Designing a minibinder against a Chloroflexia NUDIX hydrolase

The target, a NUDIX hydrolase from Chloroflexia or possibly one domain of it: MKDRRPTFSGEPVAAVGGVVYRKNRRNQIELLLIKKEGGLWSLPKGHIEQGETHSGALLREIHEETGISGSAEQRLCAVSYTILKGGSPRTKIVTYYLVRATGGRPKPSKKEHIARVKWFALATAQNRIKRARLRAIIQQATALLTDGTTPAL

The starting binder, 64 residues long: EEEIDIDEYLDGASDSLEDRVKVAKEIVKKYPEYSKKIIIVSADLLSEYYGVDFDKIIDLIEEN

The two are predicted to dock like this:
């Protein structure tokens, strides 16, 4: 099985994800997490469709998965990795953004196989996420939210 | 066109190499027609992330 590392060339598959936040009645920051059927807690994420901007795709995907409306804010990071599409290797790039919630109530989408959507206090959200990559993304968002800087789009 | 995103399955697992190898084995079971490609793509992801030899990860995924 040695020397079989994949080689590929093709247009990347593009996706967006978000750290969605709000302030509760006590002015404390809460983050929106999703839990897919059979899975652990994670962040809302989805593909960019042809003709969409990152912001458009991001807000559409968040609303479809969670019932939450939002406003896209600062870009946090981008990650890339290899997937299979139609049986062929392709690069996938996921760009993550800070998102301010502007309305709606958590409503898990059966169509998207979302079992739970819930607001968590900031520290609790960090503890519920098991994956280091996602925790690092939340830590980037937390730094922005707790240093008093919130860029407007 | 079917998309198999191994990294998305990893969102549901801990960061341990052992758990992520287990995820790769589960995806192979789900898509047996793509098993060789899934093993290769998984090993590429995991070797890069953990700095472990690519062929060693191949061996781990193929173990019983």
């Amino acid at each position: 099985m040695k020397d079989r590392r994949p080689t590929f060339s093709g247009e990347p598959v593009a996706a967006v994800g978000g750290v969605v936040y709000r302030k509760n009645r006590r002015n404390q920051i809460e983050l929106l997490l999703i839990k897919k059927e059979g899975g652990l807690w994670s962040l809302p994420k989805g593909h960019i469709e042809q003709g969409e901007t990152h912001s458009g795709a991001l807000l559409r995907e968040i609303h479809e998965e969670t019932g939450i409306s939002g406003s896209a804010e600062q870009r946090l990071c981008a990650v890339s990795y290899t997937i299979l599409k139609g049986g062929s290797p392709r690069t996938k790039i996921v760009t993550y953004y800070l998102v301010r919630a502007t309305g709606g109530r958590p409503k898990p989408s059966k169509k998207e196989h979302i079992a739970r959507v819930k607001w968590f206090a900031l520290a609790t959200a960090q503890n519920r996420i098991k994956r280091a990559r996602l925790r690092a993304i939340i830590q980037q968002a937390t730094a922005l939210l707790t240093d008093g800087t919130t860029p407007a789009l | 066109e079917e998309e198999i995103d191994i990294d998305e399955y990893l969102d549901g697992a801990s960061d341990s190499l052992e758990d992520r190898v287990k995820v790769a084995k589960e995806i192979v079971k789900k898509y047996p027609e793509y098993s060789k490609k899934i093993i290769i793509v998984s090993a590429d992801l995991l070797s890069e992330y953990y700095g472990v030899d690519f062929d060693k990860i191949i061996d781990l995924i193929e173990e019983n």

The binder's opening loop runs along the target strand from Tyr81 to Lys85. Its first helix brings acidic side chains to the target's Arg131 and Arg133, while its third and fourth helices meet the target's Arg4, Arg5 and Pro6. Every structure here is a prediction, and every statement about binding is inferred from those structures without measurement. Each step makes one or two swaps in the parent, the best binder so far.

1. What does Asp55→Ser do in helix 4? Predicted affinity is about the same, and the parent stays. Asp55 only grazes the target's first three residues and serine makes no lasting contact, so there seems little to lose here.

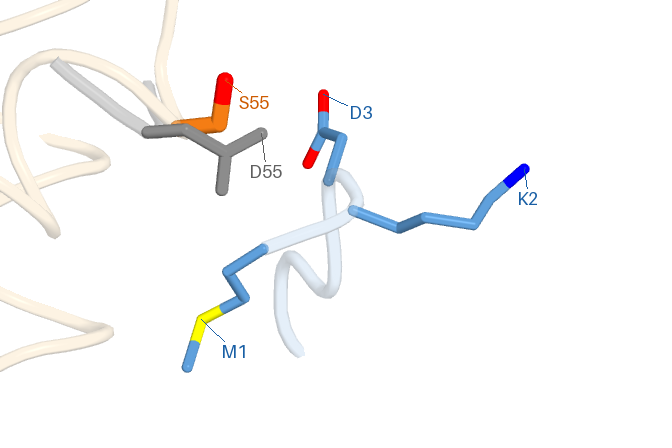
Asp55→Ser near target Met1, Lys2 and Asp3, with the old side chain gray, the new one orange and target residues blue. Only one of the repeated predictions is pictured each time, with dashes for its possible hydrogen bonds; the text follows the consensus of the predictions, so the two can differ.

2. How does Lys37→Trp fare in helix 3? The calculation has no real preference, so lysine remains. Lys37 rests against target Leu84 and Gly87 and hydrogen-bonds to the Gly87 backbone. Tryptophan trades Gly87 for target Pro89, while binder Val41, Ser47 and Phe54 lose contacts. The new nonpolar contact may just offset the losses.

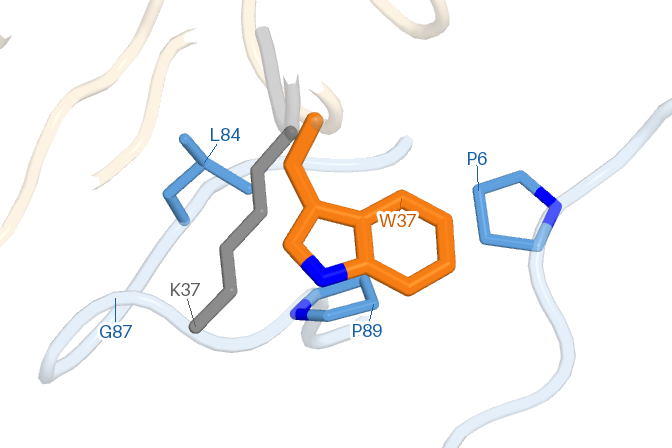
Lys37→Trp with target Pro6, Leu84, Gly87 and Pro89.

3. What follows from Ile40→Phe with Leu45→Asn, both in helix 3? Predicted affinity hardly moves, and neither is kept. Position 40 moves from target Arg5 and Pro6 to Arg4, and position 45 loses its faint touch on target Thr82. Binder Ile6 and Asp7 gain backbone hydrogen bonds with Thr82, but Asp7 loses its salt bridge to target Arg131, among other losses.

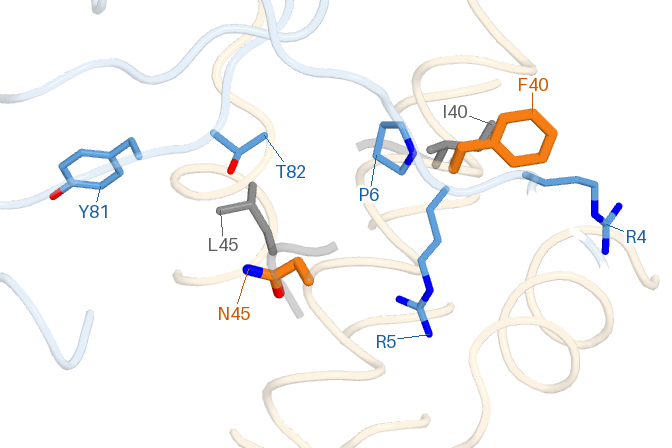
Ile40→Phe and Leu45→Asn with target Arg4, Arg5, Pro6, Tyr81 and Thr82.

4. What about Leu10→Glu in helix 1 with Lys37→Asp in helix 3? The pair is disfavored by the calculation and dropped. Leu10 has no steady contact, and glutamate only brushes target Arg131. Aspartate still meets target Leu84 but loses lysine's bond to Gly87. Tryptophan loses that bond harmlessly, so it is an incomplete explanation, and either swap could be responsible.

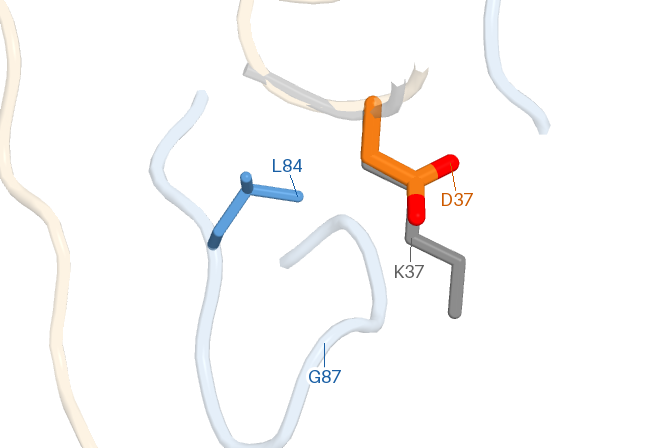
Lys37→Asp with target Leu84 and Gly87.

5. What happens with Ile40→Gly in helix 3? Predicted affinity is far higher, and this becomes the parent. Isoleucine lies against target Arg5 and Pro6, whereas glycine scarcely reaches Arg4 and Pro6. Binder Asp7 gives up its bridge to target Arg131 and settles against Thr82, bonding to its backbone. Removing bulk may let the binder seat better. Similar bonds appear in step 3 without benefit, so they are probably only part of the reason.

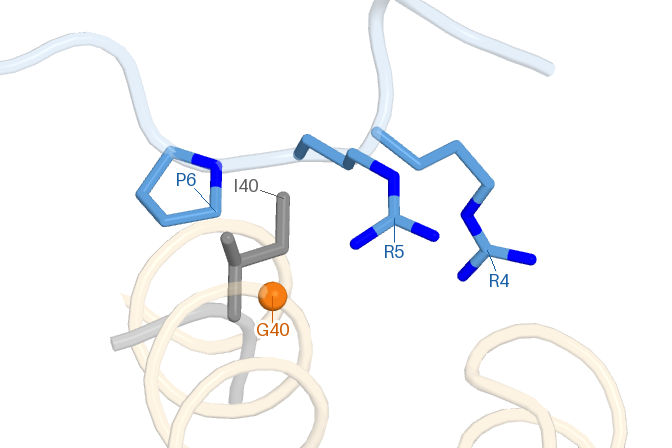
Ile40→Gly with target Arg4, Arg5 and Pro6.

6. Now what of Glu2→Gln in the opening loop with Phe54→Gln in helix 4? The calculation strongly disfavors them, and the parent stands. Position 2 keeps its backbone bond to target Gly86, but position 54 lets go of target Arg4 and Arg5. The pose shifts, and binder Asp7 leaves target Thr82. The lost ring is the likelier cause, though this pair cannot establish that.

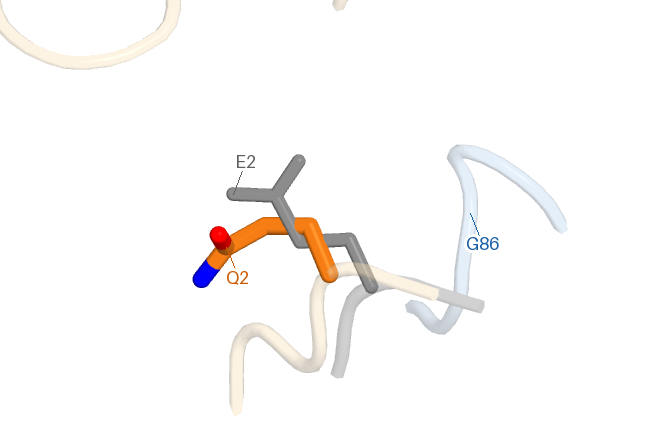
Glu2→Gln with target Gly86, the old binder overlaid on the new pose.

7. Does Ile6→Val matter, at the start of helix 1? It does: predicted affinity is lower, so isoleucine stays. Both residues touch target Leu84, but valine lacks the backbone hydrogen bond to target Thr82. A side chain just one carbon smaller may alter how the main chain sits.

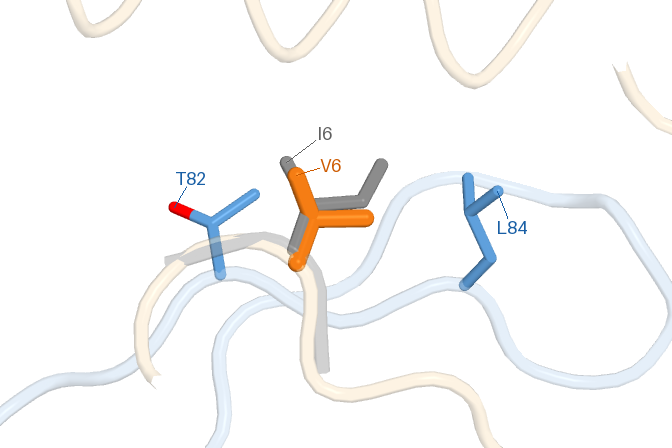
Ile6→Val with target Thr82 and Leu84.

8. How does helix 4 take Phe54→Met with Ile58→Phe? Predicted affinity is much lower, and both are discarded. Methionine keeps target Arg5 but not Arg4, and position 58 also loses Arg4. Binder Asp7 again detaches from target Thr82. Side-chain shape seems to matter here, since both replacements are still hydrophobic.

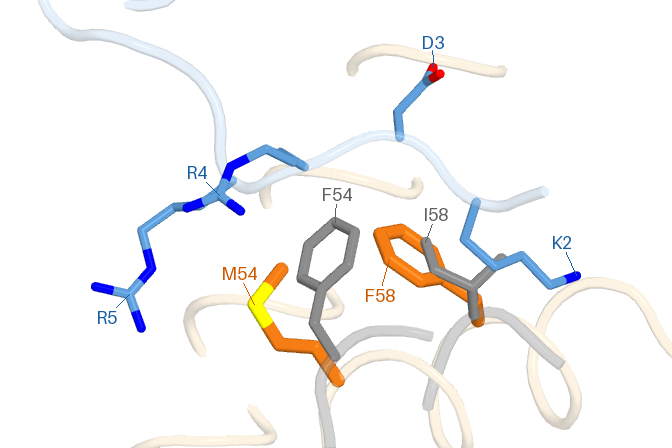
Phe54→Met and Ile58→Phe with target Lys2, Asp3, Arg4 and Arg5.

9. What comes of Asp7→Met in helix 1? It is disfavored by the calculation and set aside. Aspartate touches target Tyr81, hydrogen-bonds with Thr82 and forms a salt bridge with Arg133. Methionine lies against Tyr81 and Arg133 but makes none of those bonds, suggesting that nonpolar contact cannot replace the carboxylate.

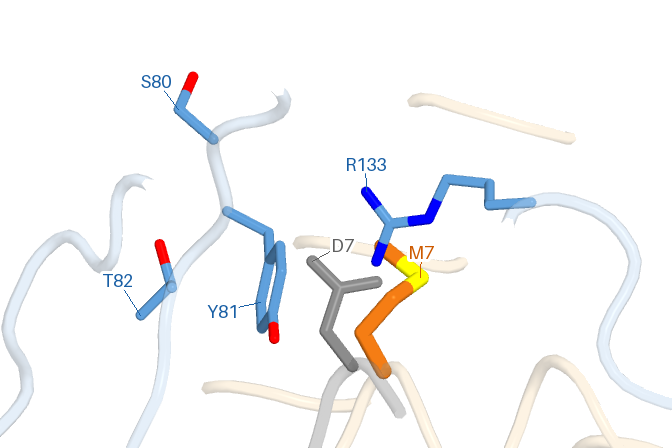
Asp7→Met with target Ser80, Tyr81, Thr82 and Arg133.

10. And Glu3→Leu, in the opening loop? Predicted affinity falls sharply, so glutamate stays. Glu3 touches target Ile83, hydrogen-bonds to His47 and bridges to Lys85 and Lys92. Leucine merely leans on Ile83 and Lys85, the pose shifts, and binder Asp7 loses target Thr82. The acid probably anchors the loop in this basic patch.

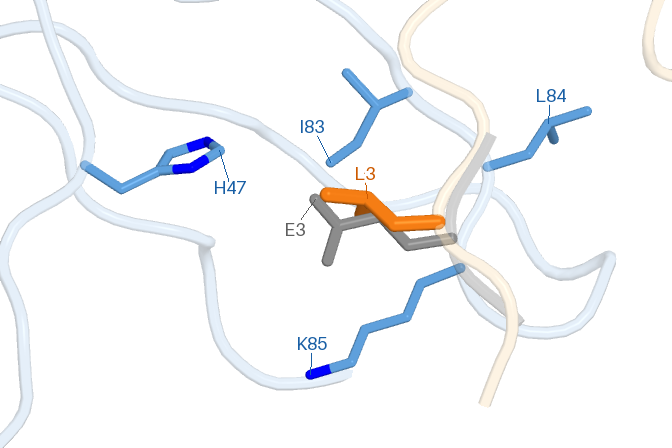
Glu3→Leu with target His47, Ile83, Leu84 and Lys85, the old binder overlaid on the new pose.

11. Where does Asp7→Tyr lead in helix 1? It gives lower predicted affinity, and the parent is retained. Like methionine, tyrosine contacts target Tyr81 and Arg133 while losing the Thr82 bonds and the salt bridge. Two different large, neutral residues thus point to a need for a short acid.

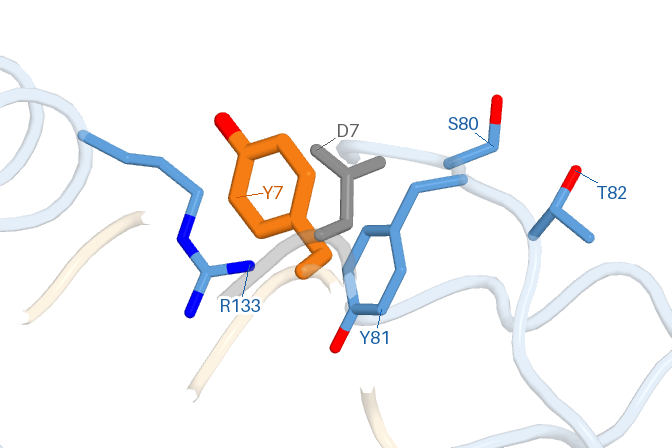
Asp7→Tyr with target Ser80, Tyr81, Thr82 and Arg133.

12. What is the effect of Gly12→Ala in helix 1? The calculation disfavors it, and glycine remains. Both residues only skim target Leu40, Lys130 and Arg131, so the contacts do not explain the result.

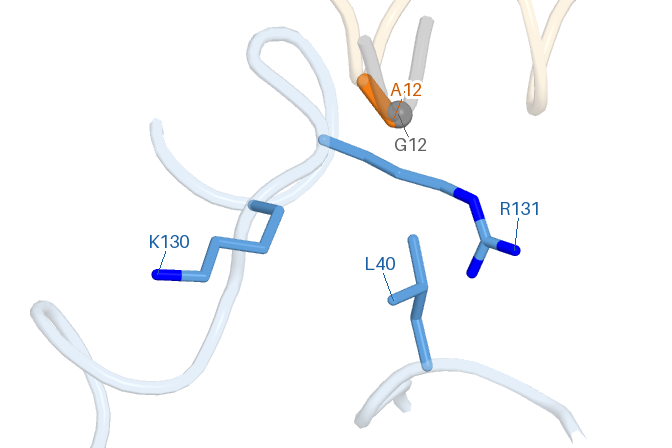
Gly12→Ala with target Leu40, Lys130 and Arg131.

13. What does Ile38→Trp bring to helix 3? Predicted affinity is far lower, and the swap is dropped. Tryptophan presses on target Leu84, which isoleucine hardly reaches. However, binder Lys37 loses Leu84, and binder Glu8 and Asp11 lose hydrogen bonds to target Arg131 and Arg133, respectively. The large ring may wedge the binder out of place.

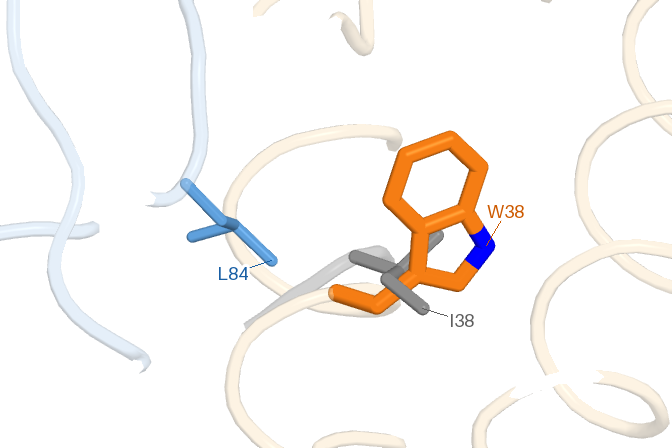
Ile38→Trp with target Leu84.

14. How does Phe54→Ile do in helix 4? It is heavily disfavored by the calculation and goes no further. Contact with target Arg4 and Arg5 vanishes, the pose shifts, and binder Asp7 leaves target Thr82. This single swap isolates position 54. A flat aromatic ring plausibly suits these arginines better than isoleucine, methionine or glutamine does.

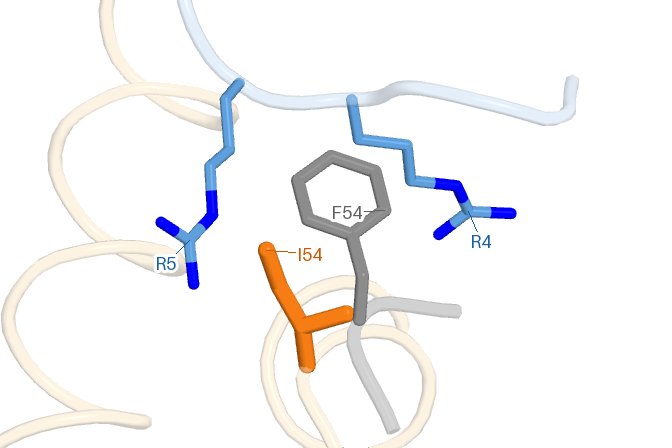
Phe54→Ile with target Arg4 and Arg5.

15. What about Glu2→Asp in the opening loop with Asp11→Ser in helix 1? Predicted affinity drops steeply, leaving the parent in place. Position 2 again keeps its bond to target Gly86. In the parent, Asp11 bonds to the backbone of target Ala132 and Arg133 and forms a salt bridge with Arg133, whereas serine only touches Arg131. Binder Asp7 also loses target Thr82. This points toward position 11 without isolating it.

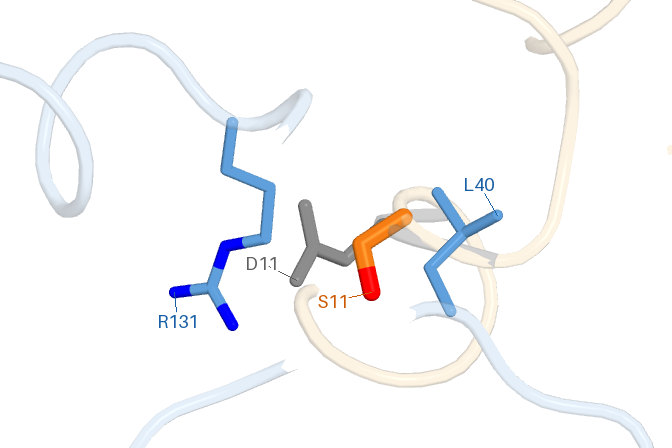
Asp11→Ser with target Leu40 and Arg131, the old binder overlaid on the new pose.

16. What results from Glu3→Val in the opening loop with Glu62→Pro in helix 4? The calculation strongly disfavors this pair, which is abandoned. Valine keeps target Ile83 but loses His47, Lys85 and Lys92, echoing step 10. Proline forfeits a salt bridge to target Arg4 and may distort the helix. Binder Asp11 also loses its bonds to target Arg133. Either swap could contribute.

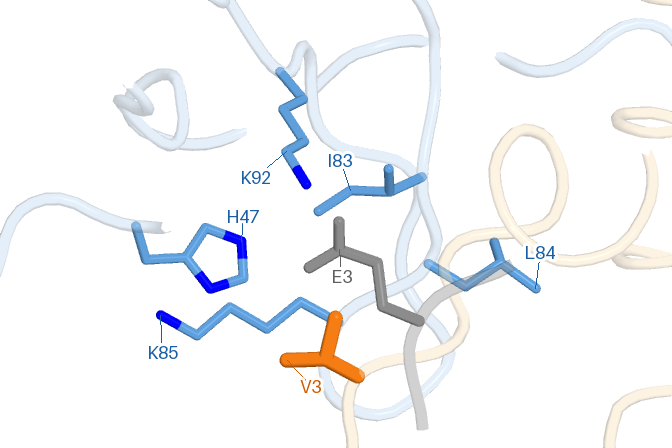
Glu3→Val with target His47, Ile83, Leu84, Lys85 and Lys92.

17. How do Asp5→Asn in the opening loop and Tyr9→Glu in helix 1 fare? They are favored by the calculation, and both enter the new parent. Asparagine keeps target Ile83 and adds Tyr81. Tyr9 has no steady contact, while glutamate forms a salt bridge with target Arg131. Another acid suits this basic surface, but the credit belongs to the pair.

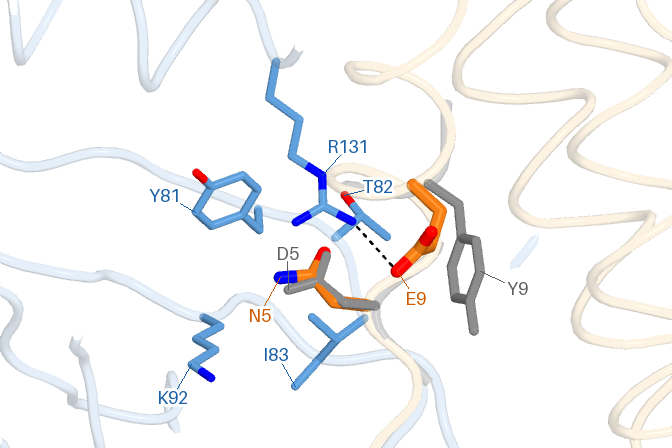
Asp5→Asn and Tyr9→Glu with target Tyr81, Thr82, Ile83, Lys92 and Arg131.

18. What happens with Glu1→Asn in the opening loop and Ile6→Tyr in helix 1? Predicted affinity is much lower, and neither is kept. Position 1 still touches target Lys85 and Gly86. Tyrosine spreads from target Leu84 onto Thr82 and Ile83, but binder Asp7 loses its main-chain bond with Thr82. Together with step 7, this suggests a close fit at position 6, though the lost charge at position 1 may also matter.

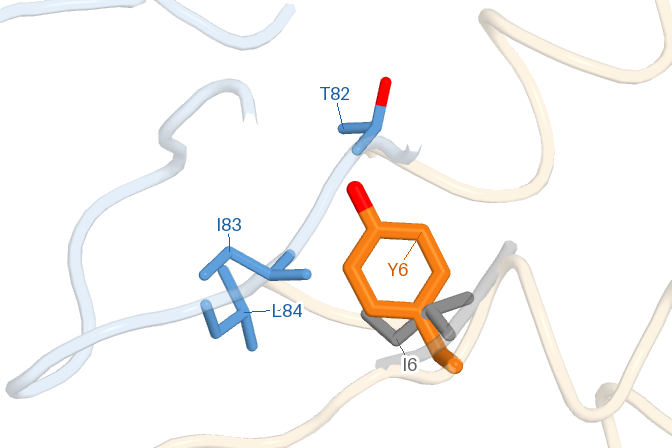
Ile6→Tyr with target Thr82, Ile83 and Leu84.

The best design overall comes from step 17 and carries Ile40→Gly, Asp5→Asn and Tyr9→Glu. Its interface is confidently modelled, and its predicted affinity is far higher than that of the starting binder.

Its sequence: EEEINIDEELDGASDSLEDRVKVAKEIVKKYPEYSKKIIGVSADLLSEYYGVDFDKIIDLIEEN

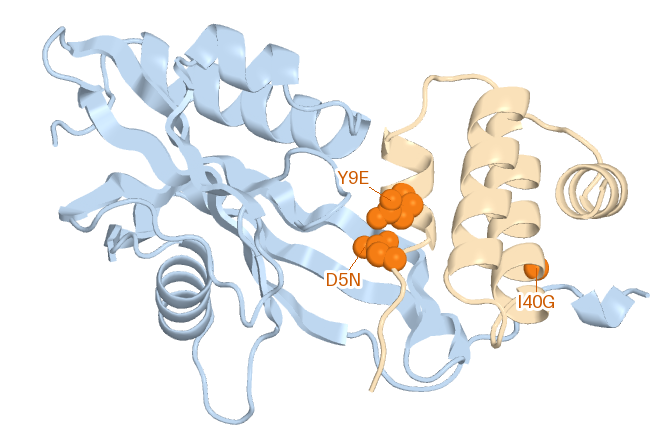
The final complex, with the target pale blue, the binder pale orange and side chains that differ from the start as orange spheres.

So what does this target want? The predictions favor a binder whose backbone hydrogen-bonds to target Thr82, Leu84 and Gly86, with acids meeting the surrounding positive charge. Binder Glu3 serves target His47, Lys85 and Lys92, Asp7 and Asp11 serve Arg133, and Glu8 and Glu9 serve Arg131. The predictions also favor isoleucine at binder position 6 beside target Leu84, and an aromatic ring at 54 against target Arg4 and Arg5, alongside binder Ile58 and Glu62. Glycine is preferred at binder positions 40 and 12, while 55 tolerates serine and 37 tryptophan. The changes to avoid are neutralizing the acids at 3, 7 and probably 11, removing the ring at 54, resizing position 6 and adding bulk at 38.